# Designing a nanobody against an Azospirillum cupredoxin domain

The target is a cupredoxin domain-containing protein from Azospirillum.

Target sequence: MRTLTHGTATLLLALAVLAGSAAPSHAETVVVEQAGKKFSTPELTIRKGDTVTFANKDPITHNVYSQSSGNAFDVKTQKPGESSDVTFSAPGDVDVQCAIHPGMKLRIHVGN

Starting nanobody, numbered sequentially: EVQLVESGGGLVQAGGSLRLSCVASGIISNGVVLAWYRQPPGNERDWVATIIGDKAIYADSVKGRFTVSRDNAKNTLYLQMNSLEPEDTATYYCWDRKRDIWGQGTLVTVSS

Co-folded model of the target and the binder:
């Protein structure tokens, strides 16, 4: 009979607390489409660090921009079938518009 | 109340150039999104170009031939039109996106 009295068994307990760590979340991606000269929703709620993919599903050119403080951006022209990703890094309300078509508006609420 | 007034239209031969002006009666700053549209005789208004801040986007039909610029000190938006074609014949309007106001238009006729 061999006796195994190695002290190595006591080191394994320190690794039990891996699952509860609040990894601050991976960034989420949400799709918003442009079709019929409208955004697919008039309103969207996301968290800071999330990305919105703006997908042009119309047969005409669109644009997506905002001048809201802390989250200003302009994707320039989006030709039919093009998509543009925008990451929102600051909490707050963001007014998103098309610079080509009157009435195309989307409000994004960016939480913490 | 802000008003927009276009000028500089006229008759020009194909291959020629014109510069249009749009003068605002109120303050224009870099935060103001301004655009040019055109309405060919008997047709709907078509988008030509938009300026957002100091950057511009263009319809494919005019890209490389037309240039939009602004002079905020003069409250003026410009459209430089080069290599004009008969298909460019239209009444040209300027538009203030935020205020949703239009000028009265200036007629451009391009003869062959």
């Amino acid at each position: 009979m061999r006796t195994l009295t190695h002290g190595t068994a006591t080191l394994l307990l320190a690794l039990a607390v891996l699952a509860g760590s609040a990894a601050p979340s991976h960034a989420e991606t949400v799709v918003v489409e442009q079709a019929g000269k409208k955004f697919s929703t008039p309103e969207l709620t996301i968290r800071k660090g999330d990305t919105v993919t703006f997908a042009n599903k119309d047969p005409i050119t669109h644009n997506v921009y905002s001048q809201s403080s802390g989250n200003a951006f302009d994707v320039k022209t989006q030709k039919p079938g093009e998509s543009s990703d925008v990451t929102f890094s600051a909490p707050g309300d963001v007014d998103v518009q098309c610079a080509i078509h009157p009435g195309m508006k989307l409000r994004i609420h960016v939480g913490n | 109340e802000v008003q927009l007034v276009e000028s500089g239209g006229g008759l020009v031969q194909a291959g020629g150039s014109l510069r249009l002006s749009c003068v605002a009666s109120g303050i224009i700053s870099n935060g103001v999104v301004l655009a040019w549209y055109r309405q060919p005789p008997g047709n709907e208004r078509d988008w030509v170009a938009t300026i957002i801040g100091d950057k511009a986007i263009y319809a494919d039909s005019v890209k490389g031939r037309f240039t939009v610029s602004r002079d905020n000190a003069k409250n003026t938006l410009y459209l430089q039109m080069n290599s004009l074609e008969p298909e460019d014949t239209a009444t040209y309007y300027c538009w203030d996106r935020k205020r949703d106001i239009w000028g009265q238009g200036t007629l451009v006729t391009v003869s062959s």

All structures and binding effects here are model predictions, and experiments might show something different.

## CDR loops facing target Y65 and K76

The first variant swaps I to L at position 52 in CDR2 and R to Y at position 97 in CDR3, and it scores far below the starting design. In the start, I52 rests against target Y65 and A99. R97 lies along target Y65 and Q97 and hydrogen bonds to the backbone of C98 and M104. Tyrosine cannot reproduce arginine's spread of hydrogen bond donors, but the model finds no reliable placement for this variant, so the cause stays open.

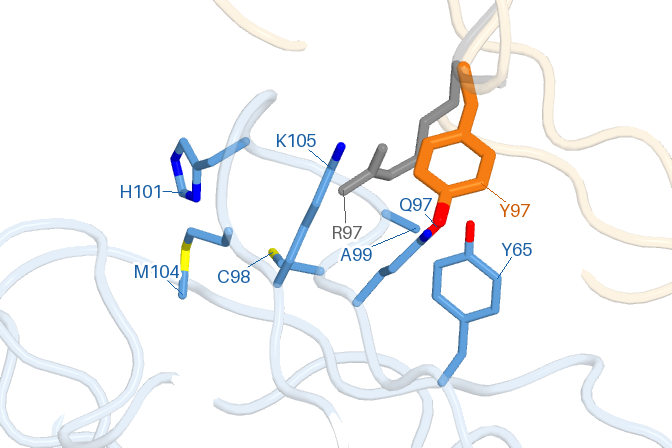
R to Y at position 97, overlaid on the parent's pose near target Y65 and Q97, with the old side chain gray, the new one orange and target residues blue. Dashes in these pictures mark polar contacts in a single prediction; the text follows the consensus of the predictions, so the two can differ.

Swapping G to Y at position 31 in CDR1 and I to N at position 57 is predicted to impair binding severely. The parent's G31 backbone hydrogen bonds to target Q67, while I57 sits against target N63, K76 and T77. The variant's pose is uncertain, though polar asparagine may cover that patch poorly.

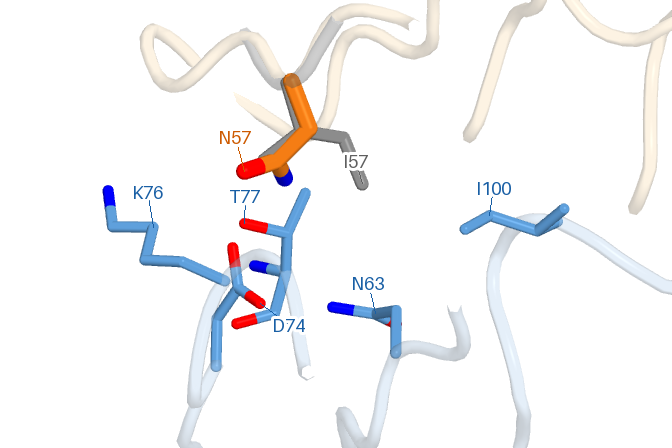
I to N at position 57, overlaid on the parent's pose near target N63, K76 and T77.

With T to S at position 50 and I to L at position 57, both in CDR2, predicted affinity holds about level. S50 keeps threonine's contact and backbone hydrogen bond with target A99, suggesting that the hydroxyl matters more than the methyl. L57 meets the same residues as isoleucine. Binder V33 gains contact with target A99 and G31 loses its hydrogen bond, and the start remains the parent.

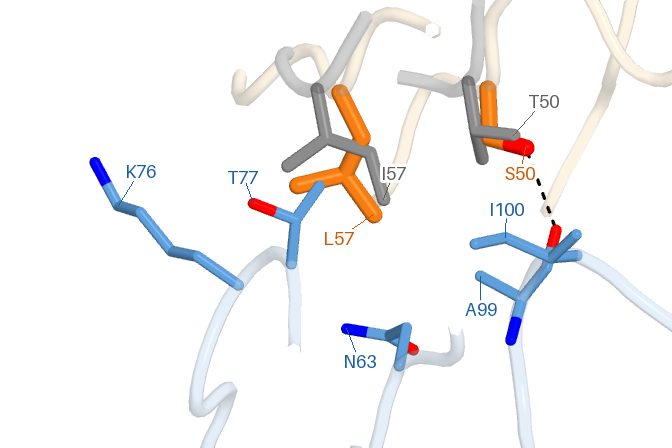
T to S at position 50 and I to L at position 57, near target A99, N63 and K76.

Pairing I to L at position 57 with R to Y at position 97 makes the modelled interface deteriorate sharply. No dependable pose emerges. Since L57 was just tolerated, suspicion falls on the loss of R97 and its hydrogen bonds to the target backbone.

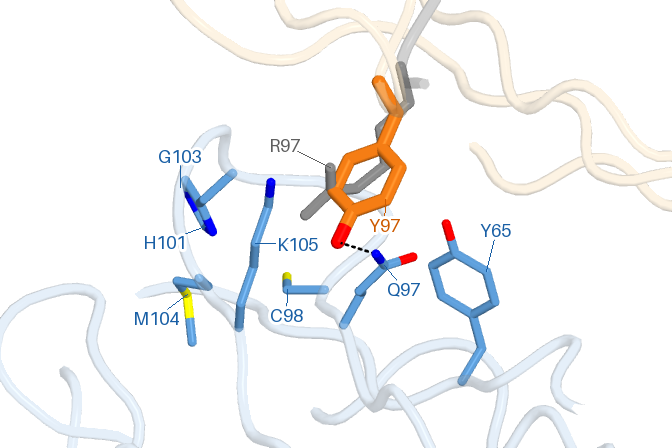
R to Y at position 97, near target Q97, C98 and M104.

## CDR2 beside target K76

On its own, I to M at position 57 scores about the same as the parent and is not kept. Methionine covers target N63, K76 and T77 just as isoleucine does. This patch seems to accept several aliphatic shapes, perhaps because its polar residues also offer carbon surfaces, such as the long stem of the lysine.

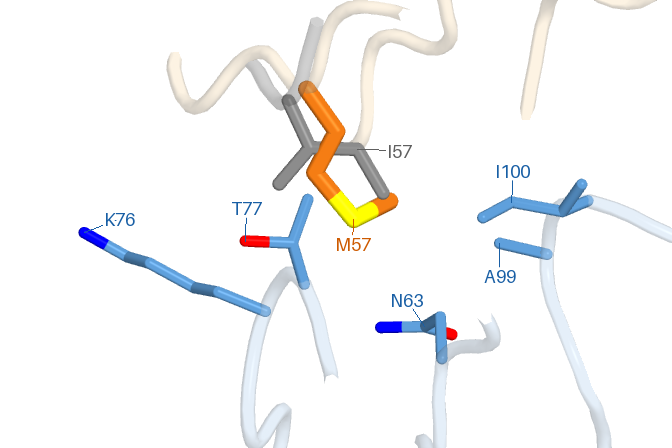
I to M at position 57, near target N63, K76 and T77.

The next variant carries I to T at position 52, K to T at position 55 and I to F at position 57. Predicted affinity decreases steeply, and the nanobody cannot be placed with confidence. Removing K55 should relieve a positive charge near target K76, but a smaller, polar residue at 52 or a rigid ring at 57 may cost more in packing.

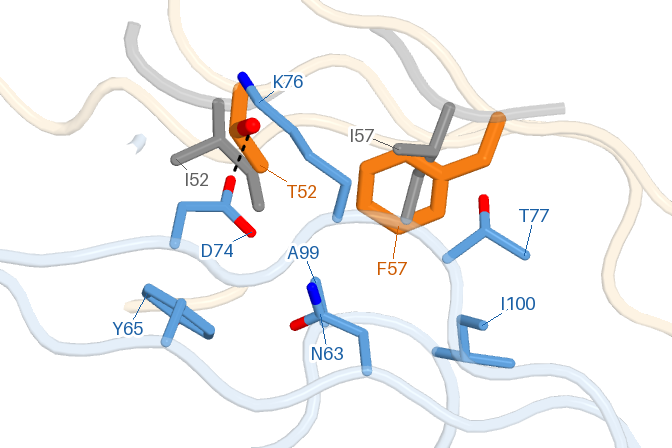
I to T at position 52 and I to F at position 57, near target Y65, A99 and K76.

Combining K to R at position 55 with R to Y at position 97 is predicted to impair binding. Arginine retains the positive charge that faced target K76, while tyrosine again replaces the side chain that reached the target backbone. The pose is too uncertain to separate their effects.

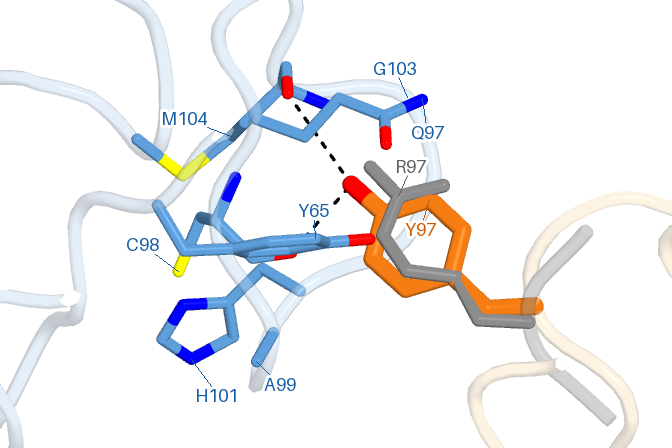
R to Y at position 97, near target Y65, Q97 and C98.

## CDR1 and CDR3 around target Y65

A variant with G to Y at position 31, V to S at position 33 and R to Y at position 97 scores roughly level with the parent, which stays. The nanobody shifts. Position 31 loses its bond to target Q67, position 33 leaves target Y65, and T50 lets go of target A99. Y97 now lies against target Y65 and A99 and forms a backbone hydrogen bond with Y65, while framework Y37 gains contact with target P102. Tyrosine can therefore fit at 97, possibly because the smaller S33 makes room.

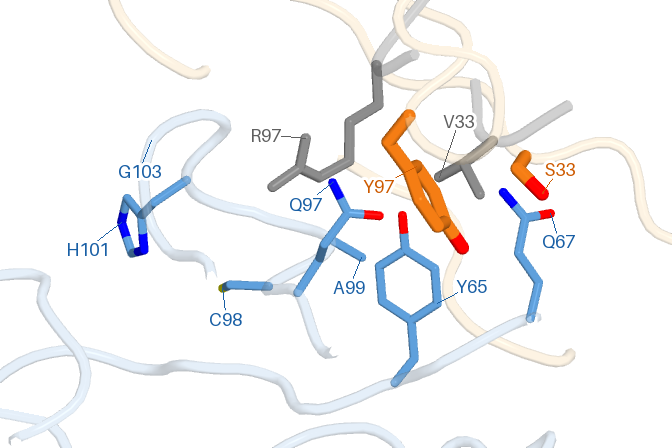
R to Y at position 97 and V to S at position 33, near target Y65 and A99.

After G to P at position 31, I to F at position 52 and R to S at position 97, the modelled interface deteriorates badly, leaving no trustworthy pose. Proline constrains the backbone that bonded to target Q67, phenylalanine adds bulk beside target Y65, and serine has little of arginine's reach. Any of these could be responsible.

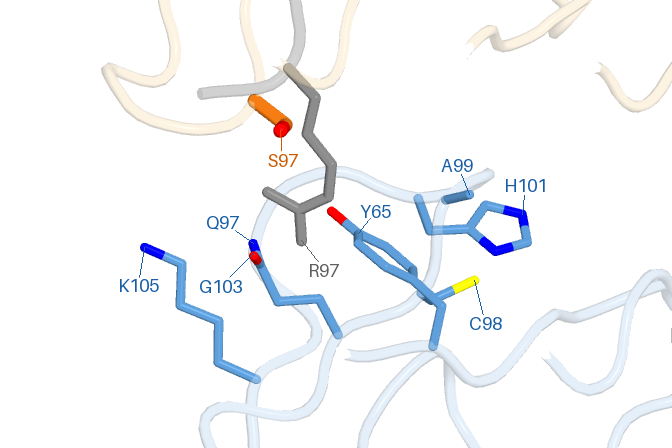
R to S at position 97, near target Y65, Q97 and C98.

## CDR2 along target D74 to T77

Together, K to T at position 55, I to M at position 57 and K to R at position 98 in CDR3 are predicted to improve binding, and this variant becomes the parent. Neutral T55 now touches target K76, where lysine had brought a like charge close. M57 keeps the old contacts, and position 98 has no lasting contact with either side chain. Relief of repulsion is a plausible explanation, though T55 is never tested alone.

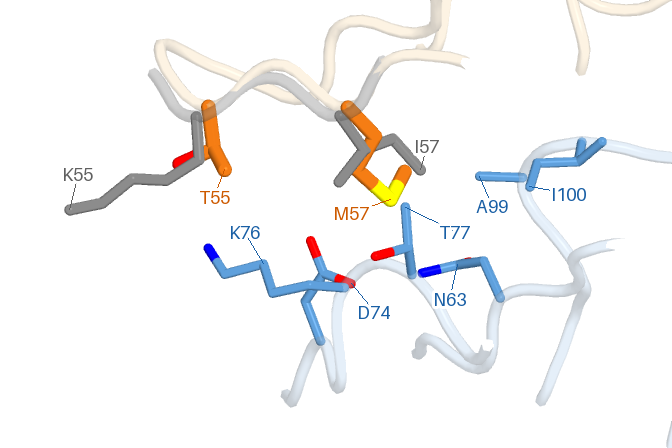
K to T at position 55 and I to M at position 57, near target K76 and T77.

Predicted affinity increases again with S to I at position 29 in CDR1 and I to L at position 52, and both swaps are carried forward. Position 29 stays clear of the target. L52 keeps target Y65 but trades A99 for D74. Leucine branches farther from the backbone, which may suit this spot now that R97 accompanies it, but an indirect effect of I29 is also possible.

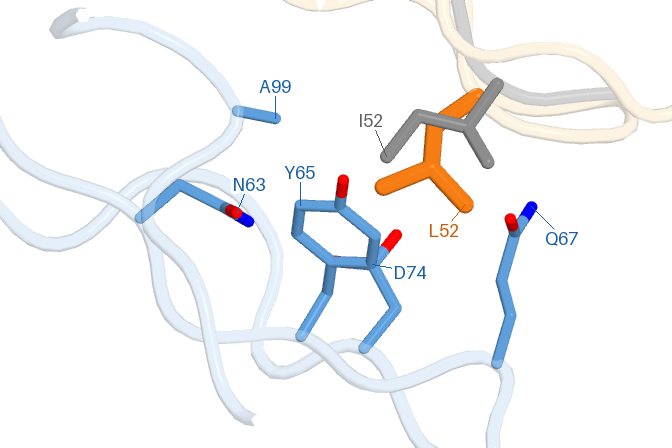
I to L at position 52, near target Y65, D74 and A99.

The variant with L to F at position 52, M to V at position 57 and R to V at position 97 scores far below this parent. Its placement is unreliable. Valine cannot supply R97's hydrogen bonds to target C98 and M104, and the other swaps reshape the surface facing target Y65 and K76.

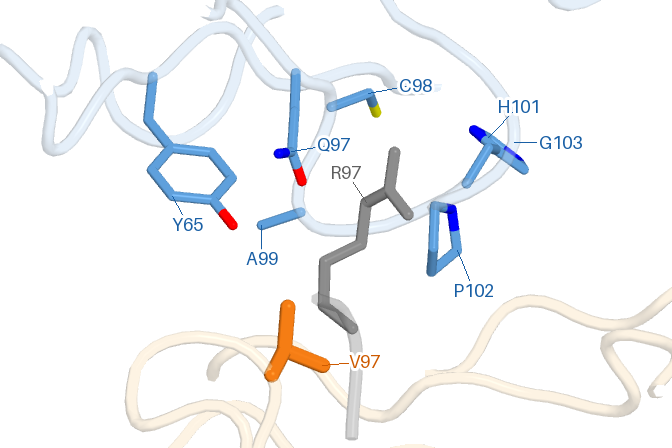
R to V at position 97, near target Y65, Q97 and C98.

Swapping L to K at position 52 and M to Y at position 57 is predicted to impair binding heavily. Yet K52 retains leucine's contacts and adds a salt bridge to target D74. Y57 hydrogen bonds to D74 too and touches target K76 and T77, though it leaves N63, and G31 loses its bond to target Q67. The contacts do not readily explain so large a drop; the new polar pairs may fail to repay the cost of shedding water.

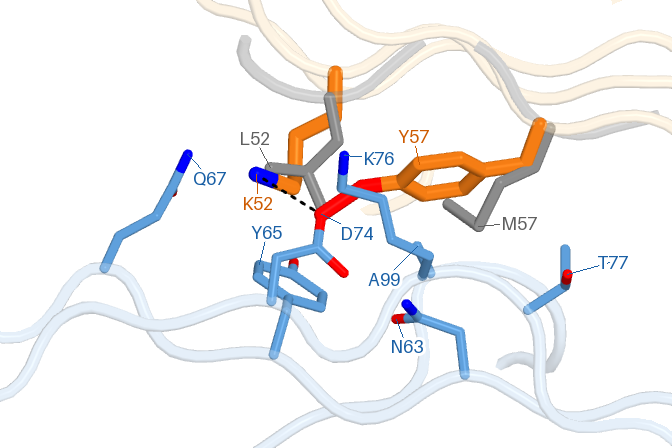
L to K at position 52 and M to Y at position 57, near target D74 and K76.

## CDR3 facing target Y65 and Q97 to P102

With the single swap R to N at position 97, the modelled interface improves greatly, giving a new parent. Arginine was touching target Q97 and bonding to the backbone of C98 and M104. Asparagine keeps the C98 bond, gives up M104, hydrogen bonds to target Y65 and Q97, and nestles against Y65. Binder R98 also gains a hydrogen bond to target Q97. A compact amide that both donates and accepts hydrogen bonds appears to suit this site better than a long cation.

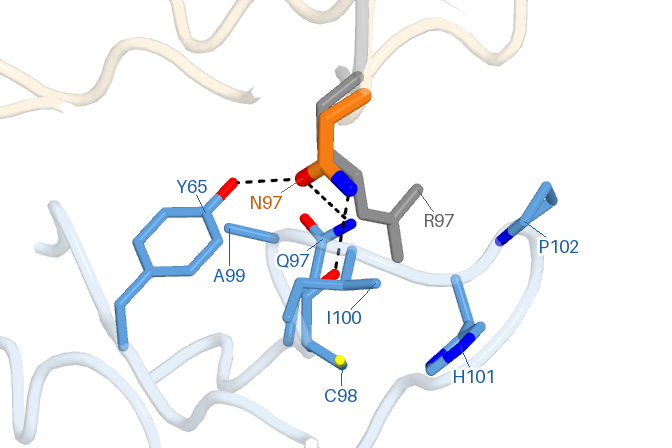
R to N at position 97, near target Y65, Q97 and C98.

Predicted affinity decreases sharply with V to S at position 33, W to R at position 95 and N to R at position 97. No convincing pose remains. Besides undoing the last gain, the variant removes valine from target Y65 and A99 and replaces the CDR3 tryptophan covering target I100, H101 and P102 with a charged chain.

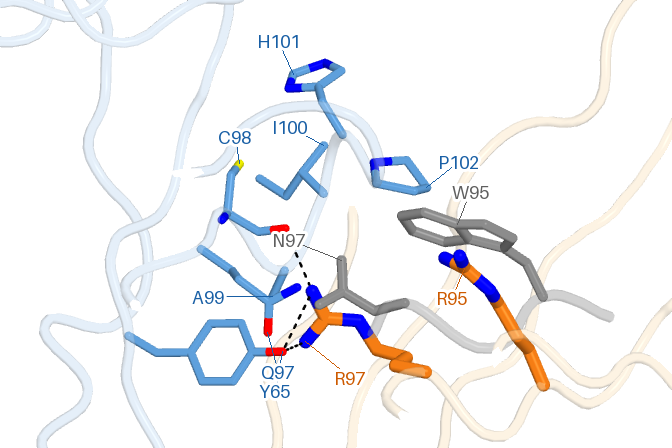
W to R at position 95 and N to R at position 97, near target Y65 and P102.

Next come G to T at position 31, M to N at position 57 and R to Y at position 98, which together score far below the parent. The swapped residues had engaged target Q67, the N63 patch and Q97, respectively. The model cannot settle on a pose, as in the earlier variant containing N57, so individual effects are unclear.

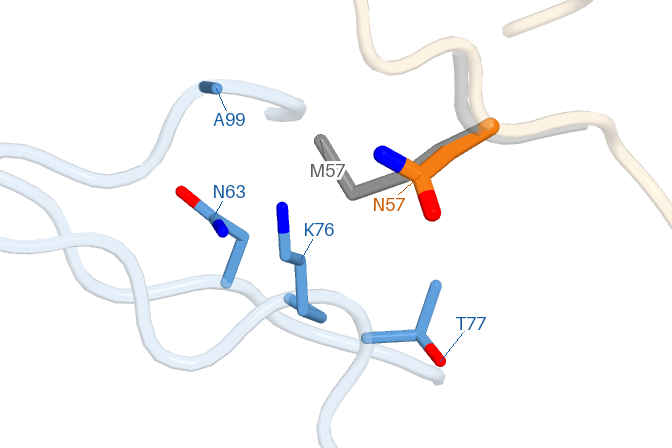
M to N at position 57, overlaid on the parent's pose near target N63, K76 and T77.

The modelled interface deteriorates markedly with L to Y at position 52, W to E at position 95 and R to K at position 98, and the placement is again doubtful. Glutamate is a poor substitute for a broad ring over target I100 and P102. Tyrosine may also crowd target Y65, and lysine may miss arginine's bond to target Q97.

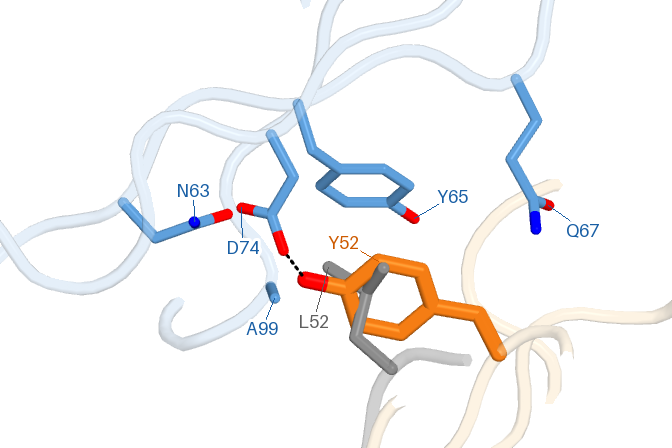
L to Y at position 52, near target Y65 and D74.

A variant with T to V at position 55 and W to F at position 95 scores below the parent. Threonine only grazes target D74 and K76, and valine only K76. F95 keeps target P102 but loses I100 and H101. Binder N97 and R98 lose contacts around target Y65 and Q97, and new ones, including a salt bridge from binder D100 to target K105, apparently do not compensate. The smaller ring is the likelier cause.

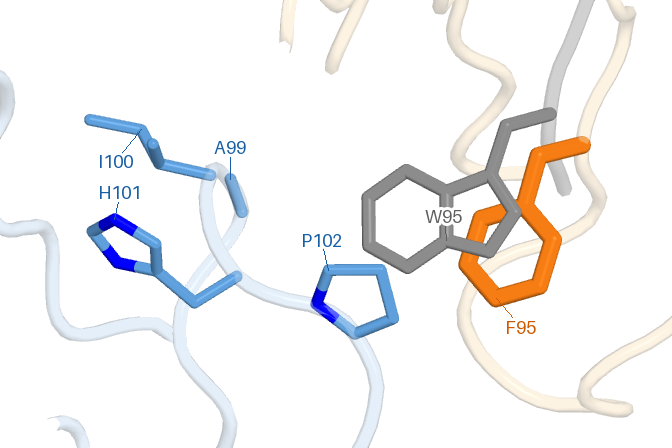
W to F at position 95, near target I100, H101 and P102.

Swapping G to T at position 31, L to Y at position 34 in CDR1 and R to D at position 98 is predicted to impair binding severely. None of the new residues holds a contact with the target, and L34 had none either. The bonds from position 31 to target Q67 and from 98 to target Q97 disappear. Unchanged N97 also loses its bonds to target Q97 and C98, suggesting that it depends on its surroundings.

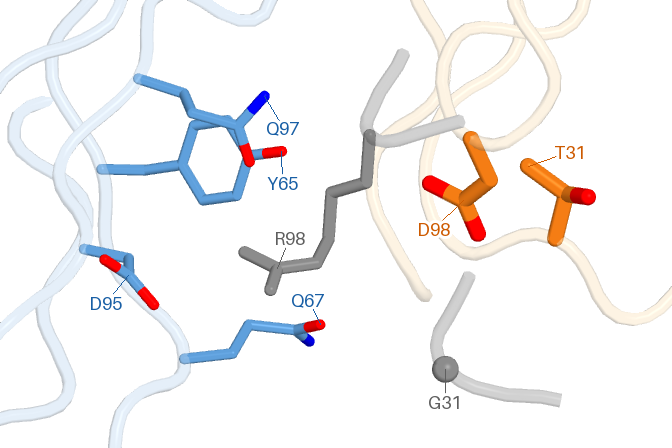
G to T at position 31 and R to D at position 98, near target Q67, D95 and Q97.

## The whole interface

The best design is the variant that introduced N97. It carries I29, L52, T55, M57, N97 and R98, and it scores far above the start with a confidently modelled interface.

Final sequence: EVQLVESGGGLVQAGGSLRLSCVASGIIINGVVLAWYRQPPGNERDWVATILGDTAMYADSVKGRFTVSRDNAKNTLYLQMNSLEPEDTATYYCWDNRRDIWGQGTLVTVSS

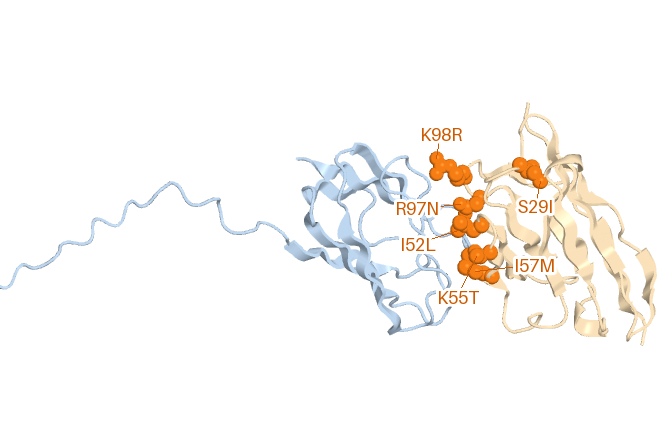
The final complex, with the target pale blue, the binder pale orange and side chains that differ from the start as orange spheres.

The predictions favor a compact amide at binder position 97, bonding to target Y65, Q97 and the C98 backbone, with R98 alongside. This is the best-supported lesson, since a single swap isolates N97. They also favor W95 across target I100, H101 and P102. Framework Y37 and W47, never varied, engage target I100 too.

In CDR2, the modelled interface suits a small hydroxyl at 50 for the target A99 backbone, leucine at 52 against target Y65, neutral threonine at 55 near target K76, and isoleucine, leucine or methionine at 57. In CDR1, it keeps G31 for target Q67 and V33 for target Y65 and A99.

The predictions argue against rings at 52 or 57, asparagine at 57, charged or smaller residues at 95, and positive charge beside target K76, although these warnings all come from combined swaps. Even an added salt bridge, as with target D74, can accompany much weaker predicted binding.